The target is a bacteriophage protein from Burkholderia.

Target sequence: MIDVFQTIGSRAFSAHLAKDGMVTLMEQRHEVDRVTLATAYAALVEASEQEADLRDATVEGMMRALIQGYARSH

Starting nanobody, numbered sequentially along the chain: QVQLVESGGGLVQAGASLRLSCAASGSSLDGDYVVMGWYRQAPGKQRELVAAILLSNDRLNYADSVKGRFTISRDRAKNMVYLQMNSLKPEDTAVYYCNFGKIEDYTIYNSWGQGTQVTVSS

Computed backbone of the complex, before any changes:
Amino acid sequence: MIDVFQTIGSRAFSAHLAKDGMVTLMEQRHEVDRVTLATAYAALVEASEQEADLRDATVEGMMRALIQGYARSH
Amino acid sequence: QVQLVESGGGLVQAGASLRLSCAASGSSLDGDYVVMGWYRQAPGKQRELVAAILLSNDRLNYADSVKGRFTISRDRAKNMVYLQMNSLKPEDTAVYYCNFGKIEDYTIYNSWGQGTQVTVSS
């Protein structure tokens, strides 16, 4: 299980990747979204326009991109 | 390093079916976090996810625009992933790319195929 925490302004987020491939997104300790790993990975892929952008990609980076995308839209 | 080769694209009429294939080689597809899937890019548009499969448990994900028409599947023994595309519409016209993503030791390994053109005429 992999957990990532990020604060954007005054908003506290976390994202949690379970072994079954589900990613749970939390804001202020409340579940605000739940997506498949495929969705989280696709978000990283779609945000990355060049292969070089993925060369040093990490699970933490993928999960932070998911948090940042949610924060921009909500 | 995983190498991916797509095939099965072509020119068809609206309402037809096509089956895309993606052959993977050069690495094991085993692991808790291996995602394979299909993305498409139409002229002037961003590349978008079409369908994906988590290989550890066959959990599927589809774009809303293709649900009920497209089916992703895989053949573990042959290291193949397929996209069955039924009831094709002109809006499905795009280059379709196979993608491989693997999480290992907190690193993401990514590979793309060369793409296969799908053209649906009315």

All structures and binding effects described here are computed rather than measured, and they may be mistaken.

## Variant 1: Tyr106→Gly

The predicted outcome of Tyr106→Gly, in CDR3, is a gain in binding. The tyrosine packs against target Ile2, while its backbone hydrogen-bonds to that of target Val59. Glycine gives up the packing but keeps the bond, which its flexibility may let the loop form more comfortably. This variant becomes the parent, the design on which further edits are made.

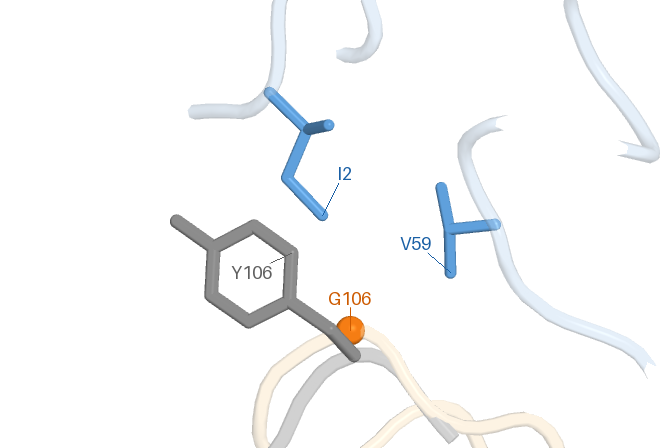
Tyr106→Gly beside target Ile2 and Val59, with the old side chain in gray, the new residue in orange and target residues in blue. These views use one predicted model apiece and draw its polar contacts as dashes; only those that persist from model to model count as bonds in the text.

## Variant 2: Asp32→Ser

The binder with Asp32→Ser, in CDR1, should bind less avidly than the parent. Aspartate only grazes target Lys19, and serine makes no lasting contact. The neighboring binder Tyr33 shifts from target Leu17 and Ala18 toward Gly21 and the Lys19 backbone. The negative charge may help position the loop near the lysine, so the parent keeps it.

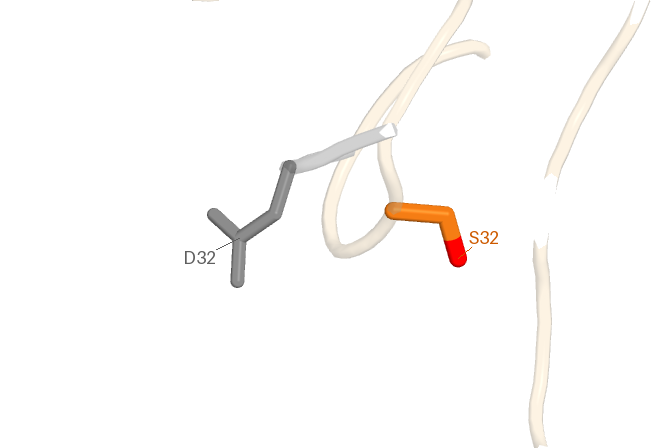
Asp32→Ser, with the old binder laid onto the new pose and no target residue close enough to draw.

## Variant 3: Tyr33→Ser

The Tyr33→Ser edit is thought to leave the binder far less able to bind. This CDR1 tyrosine lies against target Leu17, Ala18, Lys19 and Leu37 and hydrogen-bonds to the Ala18 backbone. Serine merely brushes Leu37. Its hydroxyl is presumably no substitute for the reach and broad surface of the ring, and the edit is dropped.

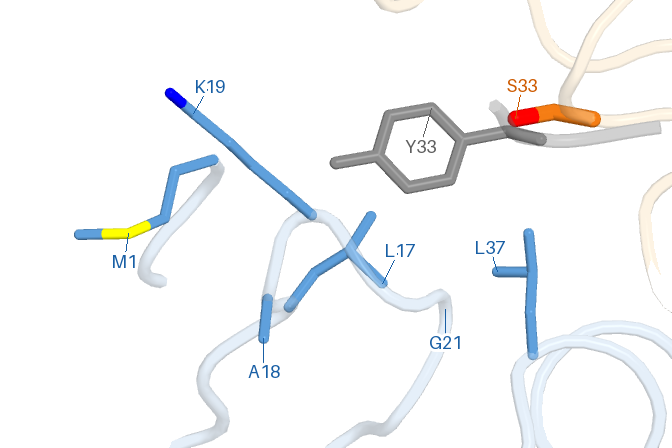
Tyr33→Ser among target Leu17, Ala18, Lys19, Gly21 and Leu37.

## Variant 4: Thr107→Asn

Consider Thr107→Asn, in CDR3. Relative to the parent, predicted affinity is lowered. Both residues sit only lightly against target Ala57, with asparagine also approaching Thr58. Elsewhere, binder Asn110 loses its hydrogen bond to target Tyr41, and binder Tyr33 its packing on target Ala18. The β-branched threonine may help hold the loop's shape, and it stays.

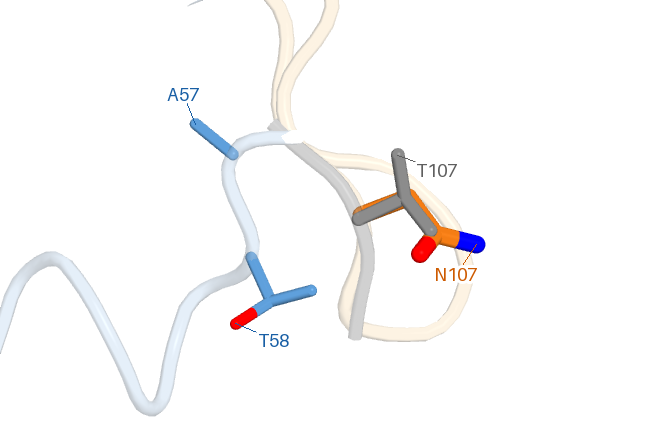
Thr107→Asn next to target Ala57 and Thr58.

## Variant 5: Ile103→Leu

Calculations indicate that Ile103→Leu, in CDR3, is about neutral toward complex formation. Isoleucine rests on target Leu37 and Val59, and leucine keeps both contacts while adding Met62. This hydrophobic patch appears to accept either branching pattern, with no evident benefit from the added contact. The parent is unchanged.

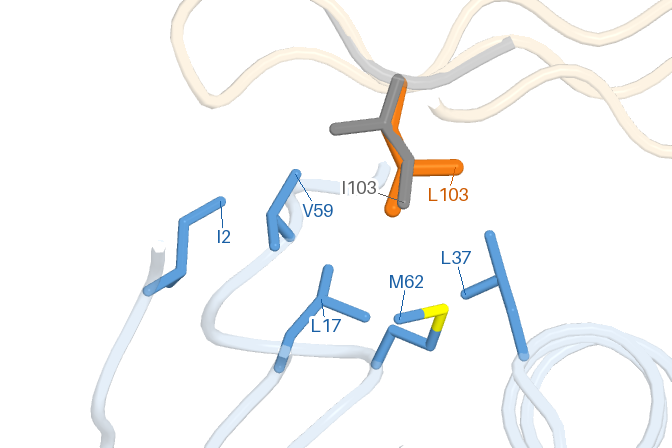
Ile103→Leu with target Leu37, Val59 and Met62.

## Variant 6: Val35→Lys

Once Val35→Lys is made in CDR1, the modelled interaction is severely undermined. Valine sits against Leu37, Ala38 and Tyr41 on a target helix, whereas the lysine variant cannot be placed reliably on the target. A long, charged side chain is probably hard to bury against this largely nonpolar surface. Valine is retained.

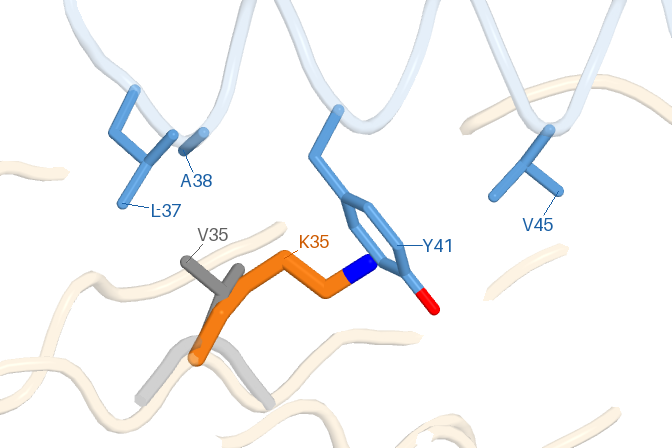
Val35→Lys, laid onto the earlier design's pose, with target Leu37, Ala38, Tyr41 and Val45.

## Variant 7: Asn57→Arg

The predicted outcome of Asn57→Arg, in CDR2, is a large loss of binding. Asparagine hydrogen-bonds to the backbone of target Asp20, and with arginine no dependable binding mode emerges. Although arginine could in principle pair with the aspartate, it may be too long to reproduce the short backbone bond, and it brings positive charge near target Lys19. The edit is discarded.

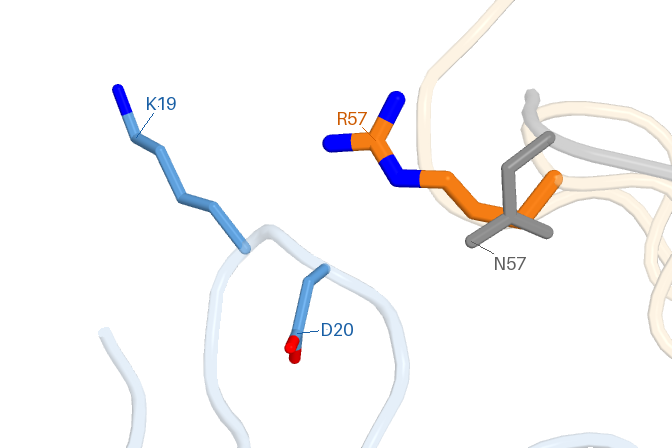
Asn57→Arg near target Lys19 and Asp20.

## Variant 8: Leu54→Phe

The binder with Leu54→Phe, in CDR2, should bind more avidly than the parent. Leucine hardly reaches target Asp20, Gly21 and Leu37, while phenylalanine packs against all three. The flat ring plausibly fills the space over Gly21, where the lack of a side chain leaves backbone exposed. The predicted gain comes even though binder Tyr33 loses its hydrogen bond to target Ala18, and this variant becomes the parent.

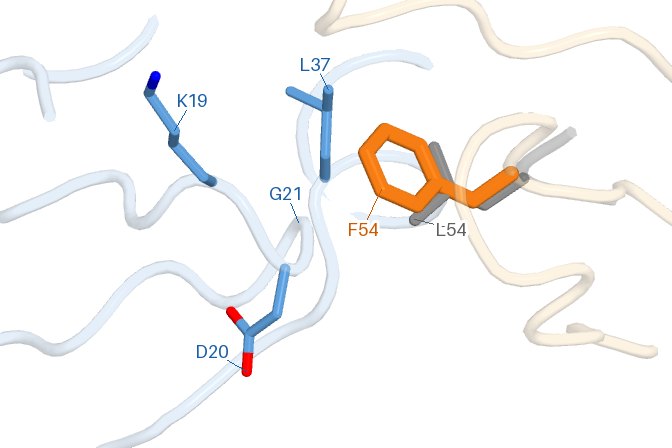
Leu54→Phe with target Lys19, Asp20, Gly21 and Leu37.

## Variant 9: Gly106→Trp

The Gly106→Trp edit is thought to leave the binder less able to bind. Tryptophan preserves the backbone hydrogen bond to target Val59 and adds packing on Ile2, Val4 and Val59. As with the original tyrosine, covering this surface with a ring brings no advantage, and the contacts alone do not explain the decline. Glycine remains.

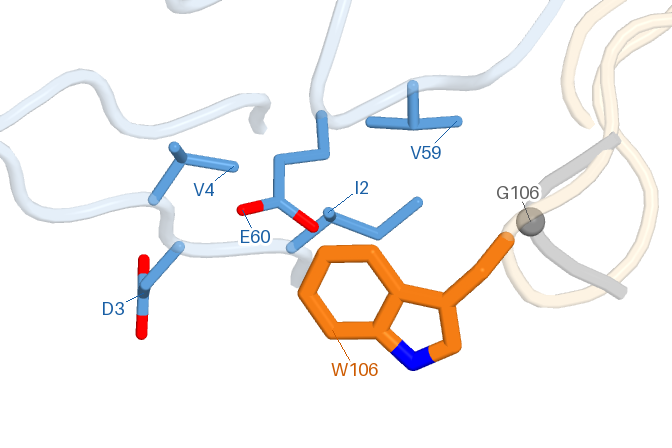
Gly106→Trp beside target Ile2, Asp3, Val4, Val59 and Glu60.

## Variant 10: Arg59→Leu

Consider Arg59→Leu, in CDR2. Predicted affinity is neither appreciably raised nor lowered. Arginine hydrogen-bonds to the backbone of target Asp20 and lies against Met22; leucine leaves both and packs on target Thr36. Binder Val35 also gains packing on target Tyr41, and binder Arg47 a backbone hydrogen bond to target Glu49. These changes may offset one another, and the parent keeps arginine.

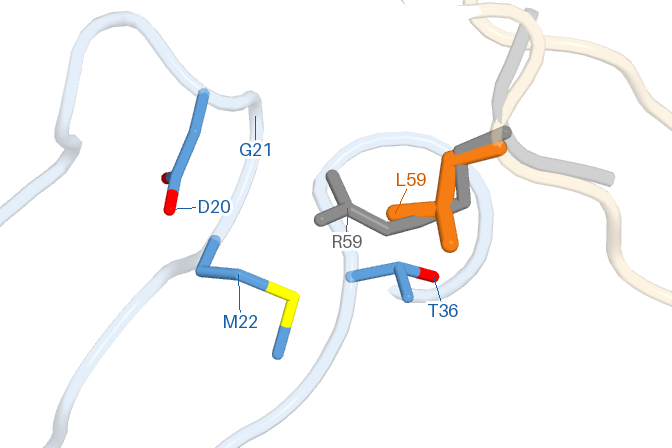
Arg59→Leu with target Asp20, Gly21, Met22 and Thr36.

## Variant 11: Phe54→Met

Calculations indicate that Phe54→Met disfavors complex formation. Methionine still packs on target Asp20 and Gly21 but no longer on Leu37, and binder Asn61 loses its packing on target Thr36. Together with the leucine result, this suggests that a broad, rigid ring bridges the target's loop and helix better than an aliphatic chain. Phenylalanine stays.

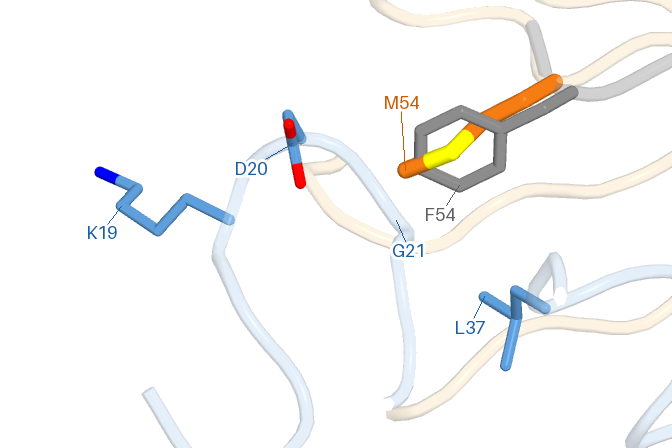
Phe54→Met with target Lys19, Asp20, Gly21 and Leu37.

## Variant 12: Tyr33→Ala

Once Tyr33→Ala is made, the predicted interaction is greatly weakened. The ring's packing on target Leu17, Ala18, Lys19 and Leu37 is removed, and the complex no longer takes a well-defined arrangement. Since serine also fares badly here, the likely cause is lost bulk, whatever the polarity of the replacement. The parent keeps tyrosine.

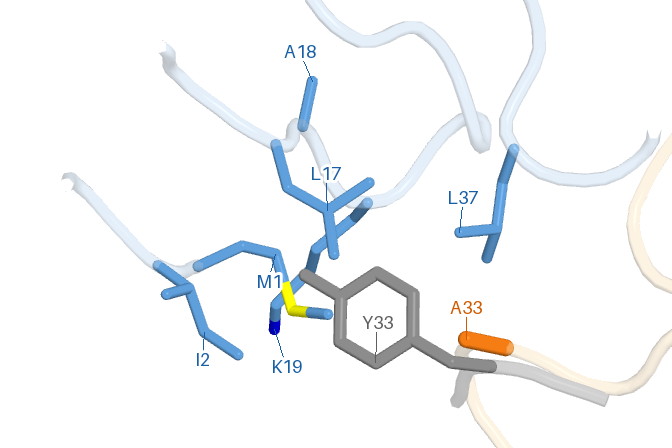
Tyr33→Ala among target Leu17, Ala18, Lys19 and Leu37.

## Variant 13: Gly101→Phe

The predicted outcome of Gly101→Phe, in CDR3, is a gain in binding. Glycine scarcely meets target Tyr41, whereas phenylalanine packs on both Tyr41 and Leu37, probably filling a gap along the helix with nonpolar surface. Nearby, binder Leu49 takes over contact with target Ala38 from binder Val35 and Asn61, and loses its backbone hydrogen bond to target Glu46. This variant becomes the parent.

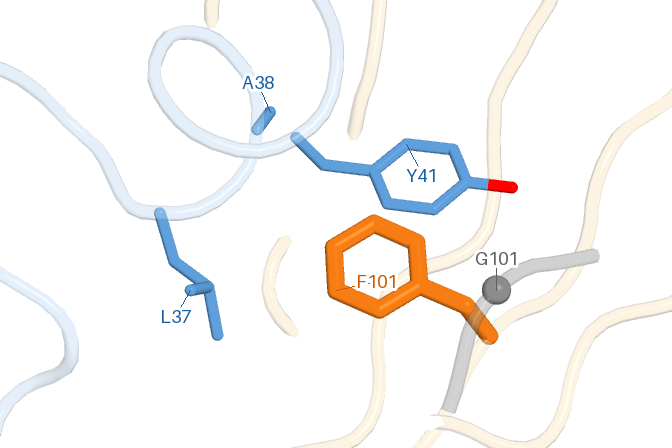
Gly101→Phe against target Leu37, Ala38 and Tyr41.

## Variant 14: Gly106→Trp

The binder with Gly106→Trp, now made alongside Phe101, should bind about as avidly as the parent. Tryptophan again adds packing on target Ile2, Val4 and Val59 to the backbone bond that glycine already makes. The earlier penalty is not seen, so it may depend on the rest of the loop, but in neither setting does the ring help. Glycine is kept.

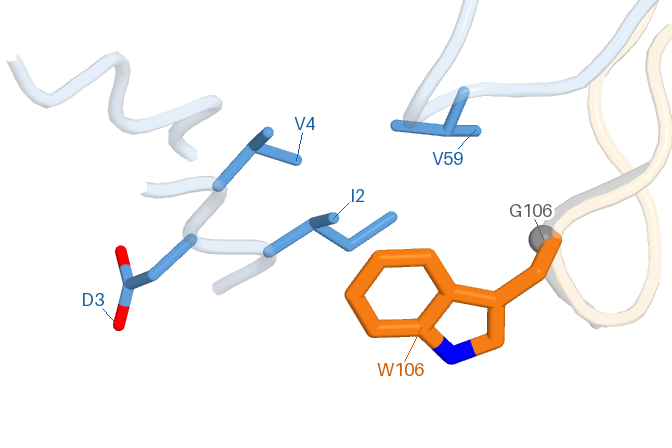
Gly106→Trp beside target Ile2, Asp3, Val4 and Val59.

## Variant 15: Ala52→Met

The Ala52→Met edit, in CDR2, is thought to leave the binder far less able to bind. Alanine sits just at the edge of target Ala38. Methionine packs on it, but binder Leu49 loses that contact, binder Val35 leaves target Leu37, and binder Phe54 moves from target Asp20 toward Thr36 and Ala38. The extra bulk seems to push its neighbors out of place, and the edit is dropped.

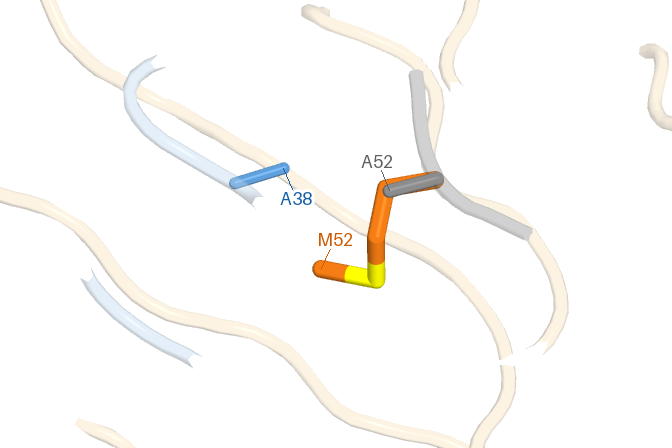
Ala52→Met facing target Ala38.

## Variant 16: Ala52→Ile

Consider Ala52→Ile. Predicted affinity is sharply lowered. In place of alanine's light contact with target Ala38, the calculation yields no trustworthy complex. With both a flexible and a branched side chain faring poorly, the simplest inference is that there is little room opposite this part of the helix. Alanine remains.

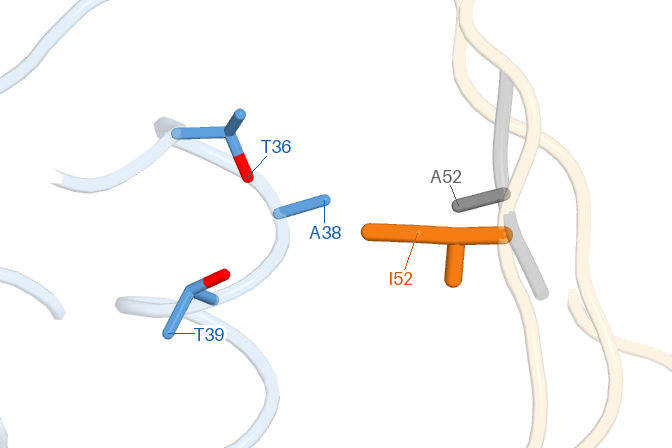
Ala52→Ile near target Thr36, Ala38 and Thr39.

## Variant 17: Asn99→Arg

Calculations indicate that Asn99→Arg, in CDR3, strongly disfavors complex formation. In the parent, asparagine makes only marginal contact with target Tyr41, yet the arginine variant finds no convincing pose. Losing so light a contact hardly explains the result; more likely, a large charged group does not fit near target Tyr41, Val45 and Leu54. Asparagine is retained.

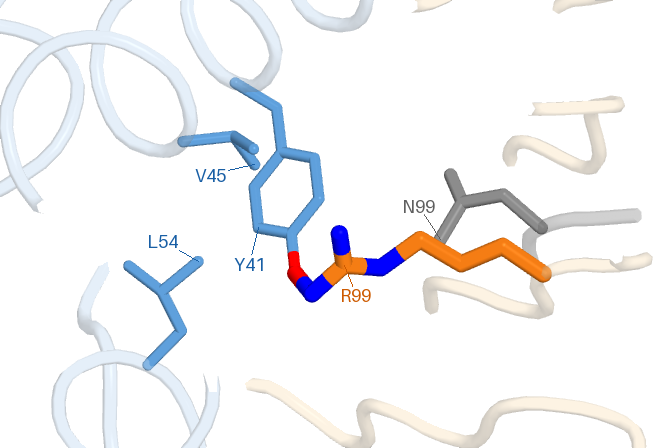
Asn99→Arg near target Tyr41, Val45 and Leu54.

## Variant 18: Phe101→Ile

Once Phe101→Ile is made, the modelled interaction is preserved much as in the parent. Isoleucine keeps the packing on target Tyr41 but not on Leu37. Meanwhile, binder Val35 regains target Ala38, and binder Gln46 hydrogen-bonds to the backbone of target Glu46. The position appears to need hydrophobic bulk against Tyr41, though not necessarily a ring. The parent is unchanged.

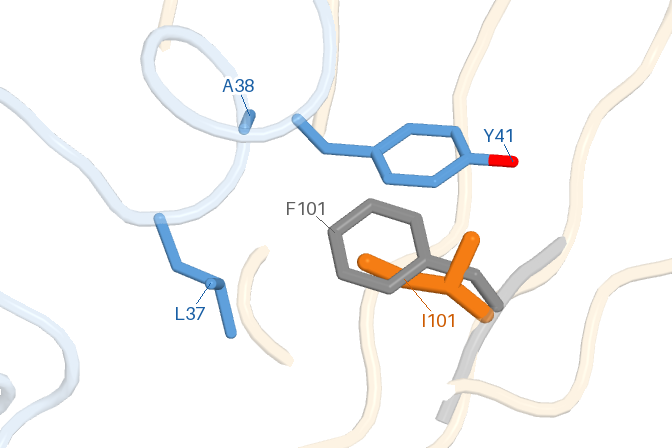
Phe101→Ile against target Leu37, Ala38 and Tyr41.

## Variant 19: Asn110→Lys

The predicted outcome of Asn110→Lys, in CDR3, is no real change in binding. Asparagine skims target Tyr41 and the loop residues Ala52, Asp53, Leu54 and Ala57. Lysine packs on Tyr41 and forms no salt bridge with Asp53. Its charge can perhaps stay in solvent here, which would explain the tolerance. The parent keeps asparagine.

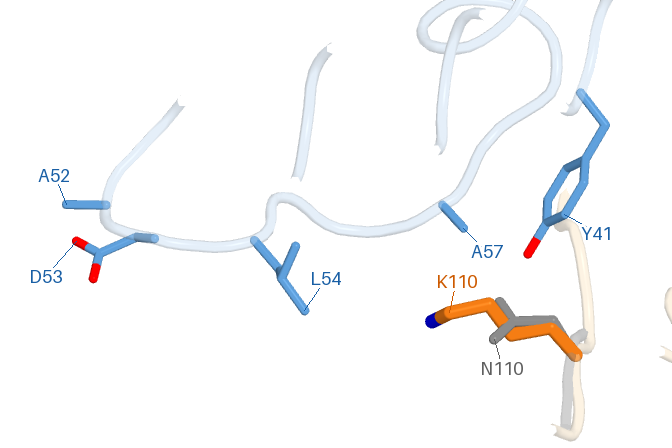
Asn110→Lys with target Tyr41, Ala52, Asp53, Leu54 and Ala57.

## Final design

The best design overall is variant 13, which combines Tyr106→Gly, Leu54→Phe and Gly101→Phe. It is predicted to bind far better than the starting nanobody, with a confidently modelled interface.

Final sequence: QVQLVESGGGLVQAGASLRLSCAASGSSLDGDYVVMGWYRQAPGKQRELVAAIFLSNDRLNYADSVKGRFTISRDRAKNMVYLQMNSLKPEDTAVYYCNFFKIEDGTIYNSWGQGTQVTVSS

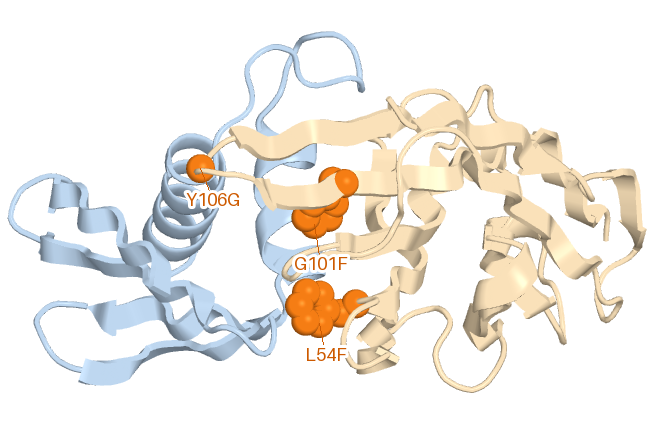
The whole final complex, with the target in pale blue, the binder in pale orange and side chains that differ from the start as orange spheres.

## What the predictions favor

The predictions favor nonpolar coverage of the target helix around Leu37 and Tyr41. On the binder, this means aromatic rings at Tyr33 and Phe54, which link target Leu37 to the stretch from Leu17 to Gly21, together with valine at 35, phenylalanine or isoleucine at 101, and isoleucine or leucine at 103. Binder Tyr39, Leu49, Ile108 and Trp112 extend the hydrophobic surface in the model, although none is varied here.

Hydrogen bonds to the target backbone flank this surface. Binder Asn57 bonds to target Asp20, and the backbones of binder Gly106 and Ile108 pair with target Val59 and Ala57. Glycine suffices at 106, where large rings add contacts without predicted benefit. Binder Asp32 and Thr107 are preferred to the replacements tried despite their slight contacts, while positions 59 and 110 tolerate leucine and lysine, respectively.

The predictions argue most strongly against shrinking binder Tyr33, enlarging binder Ala52, or placing long, positively charged side chains at binder positions 35, 57 and 99.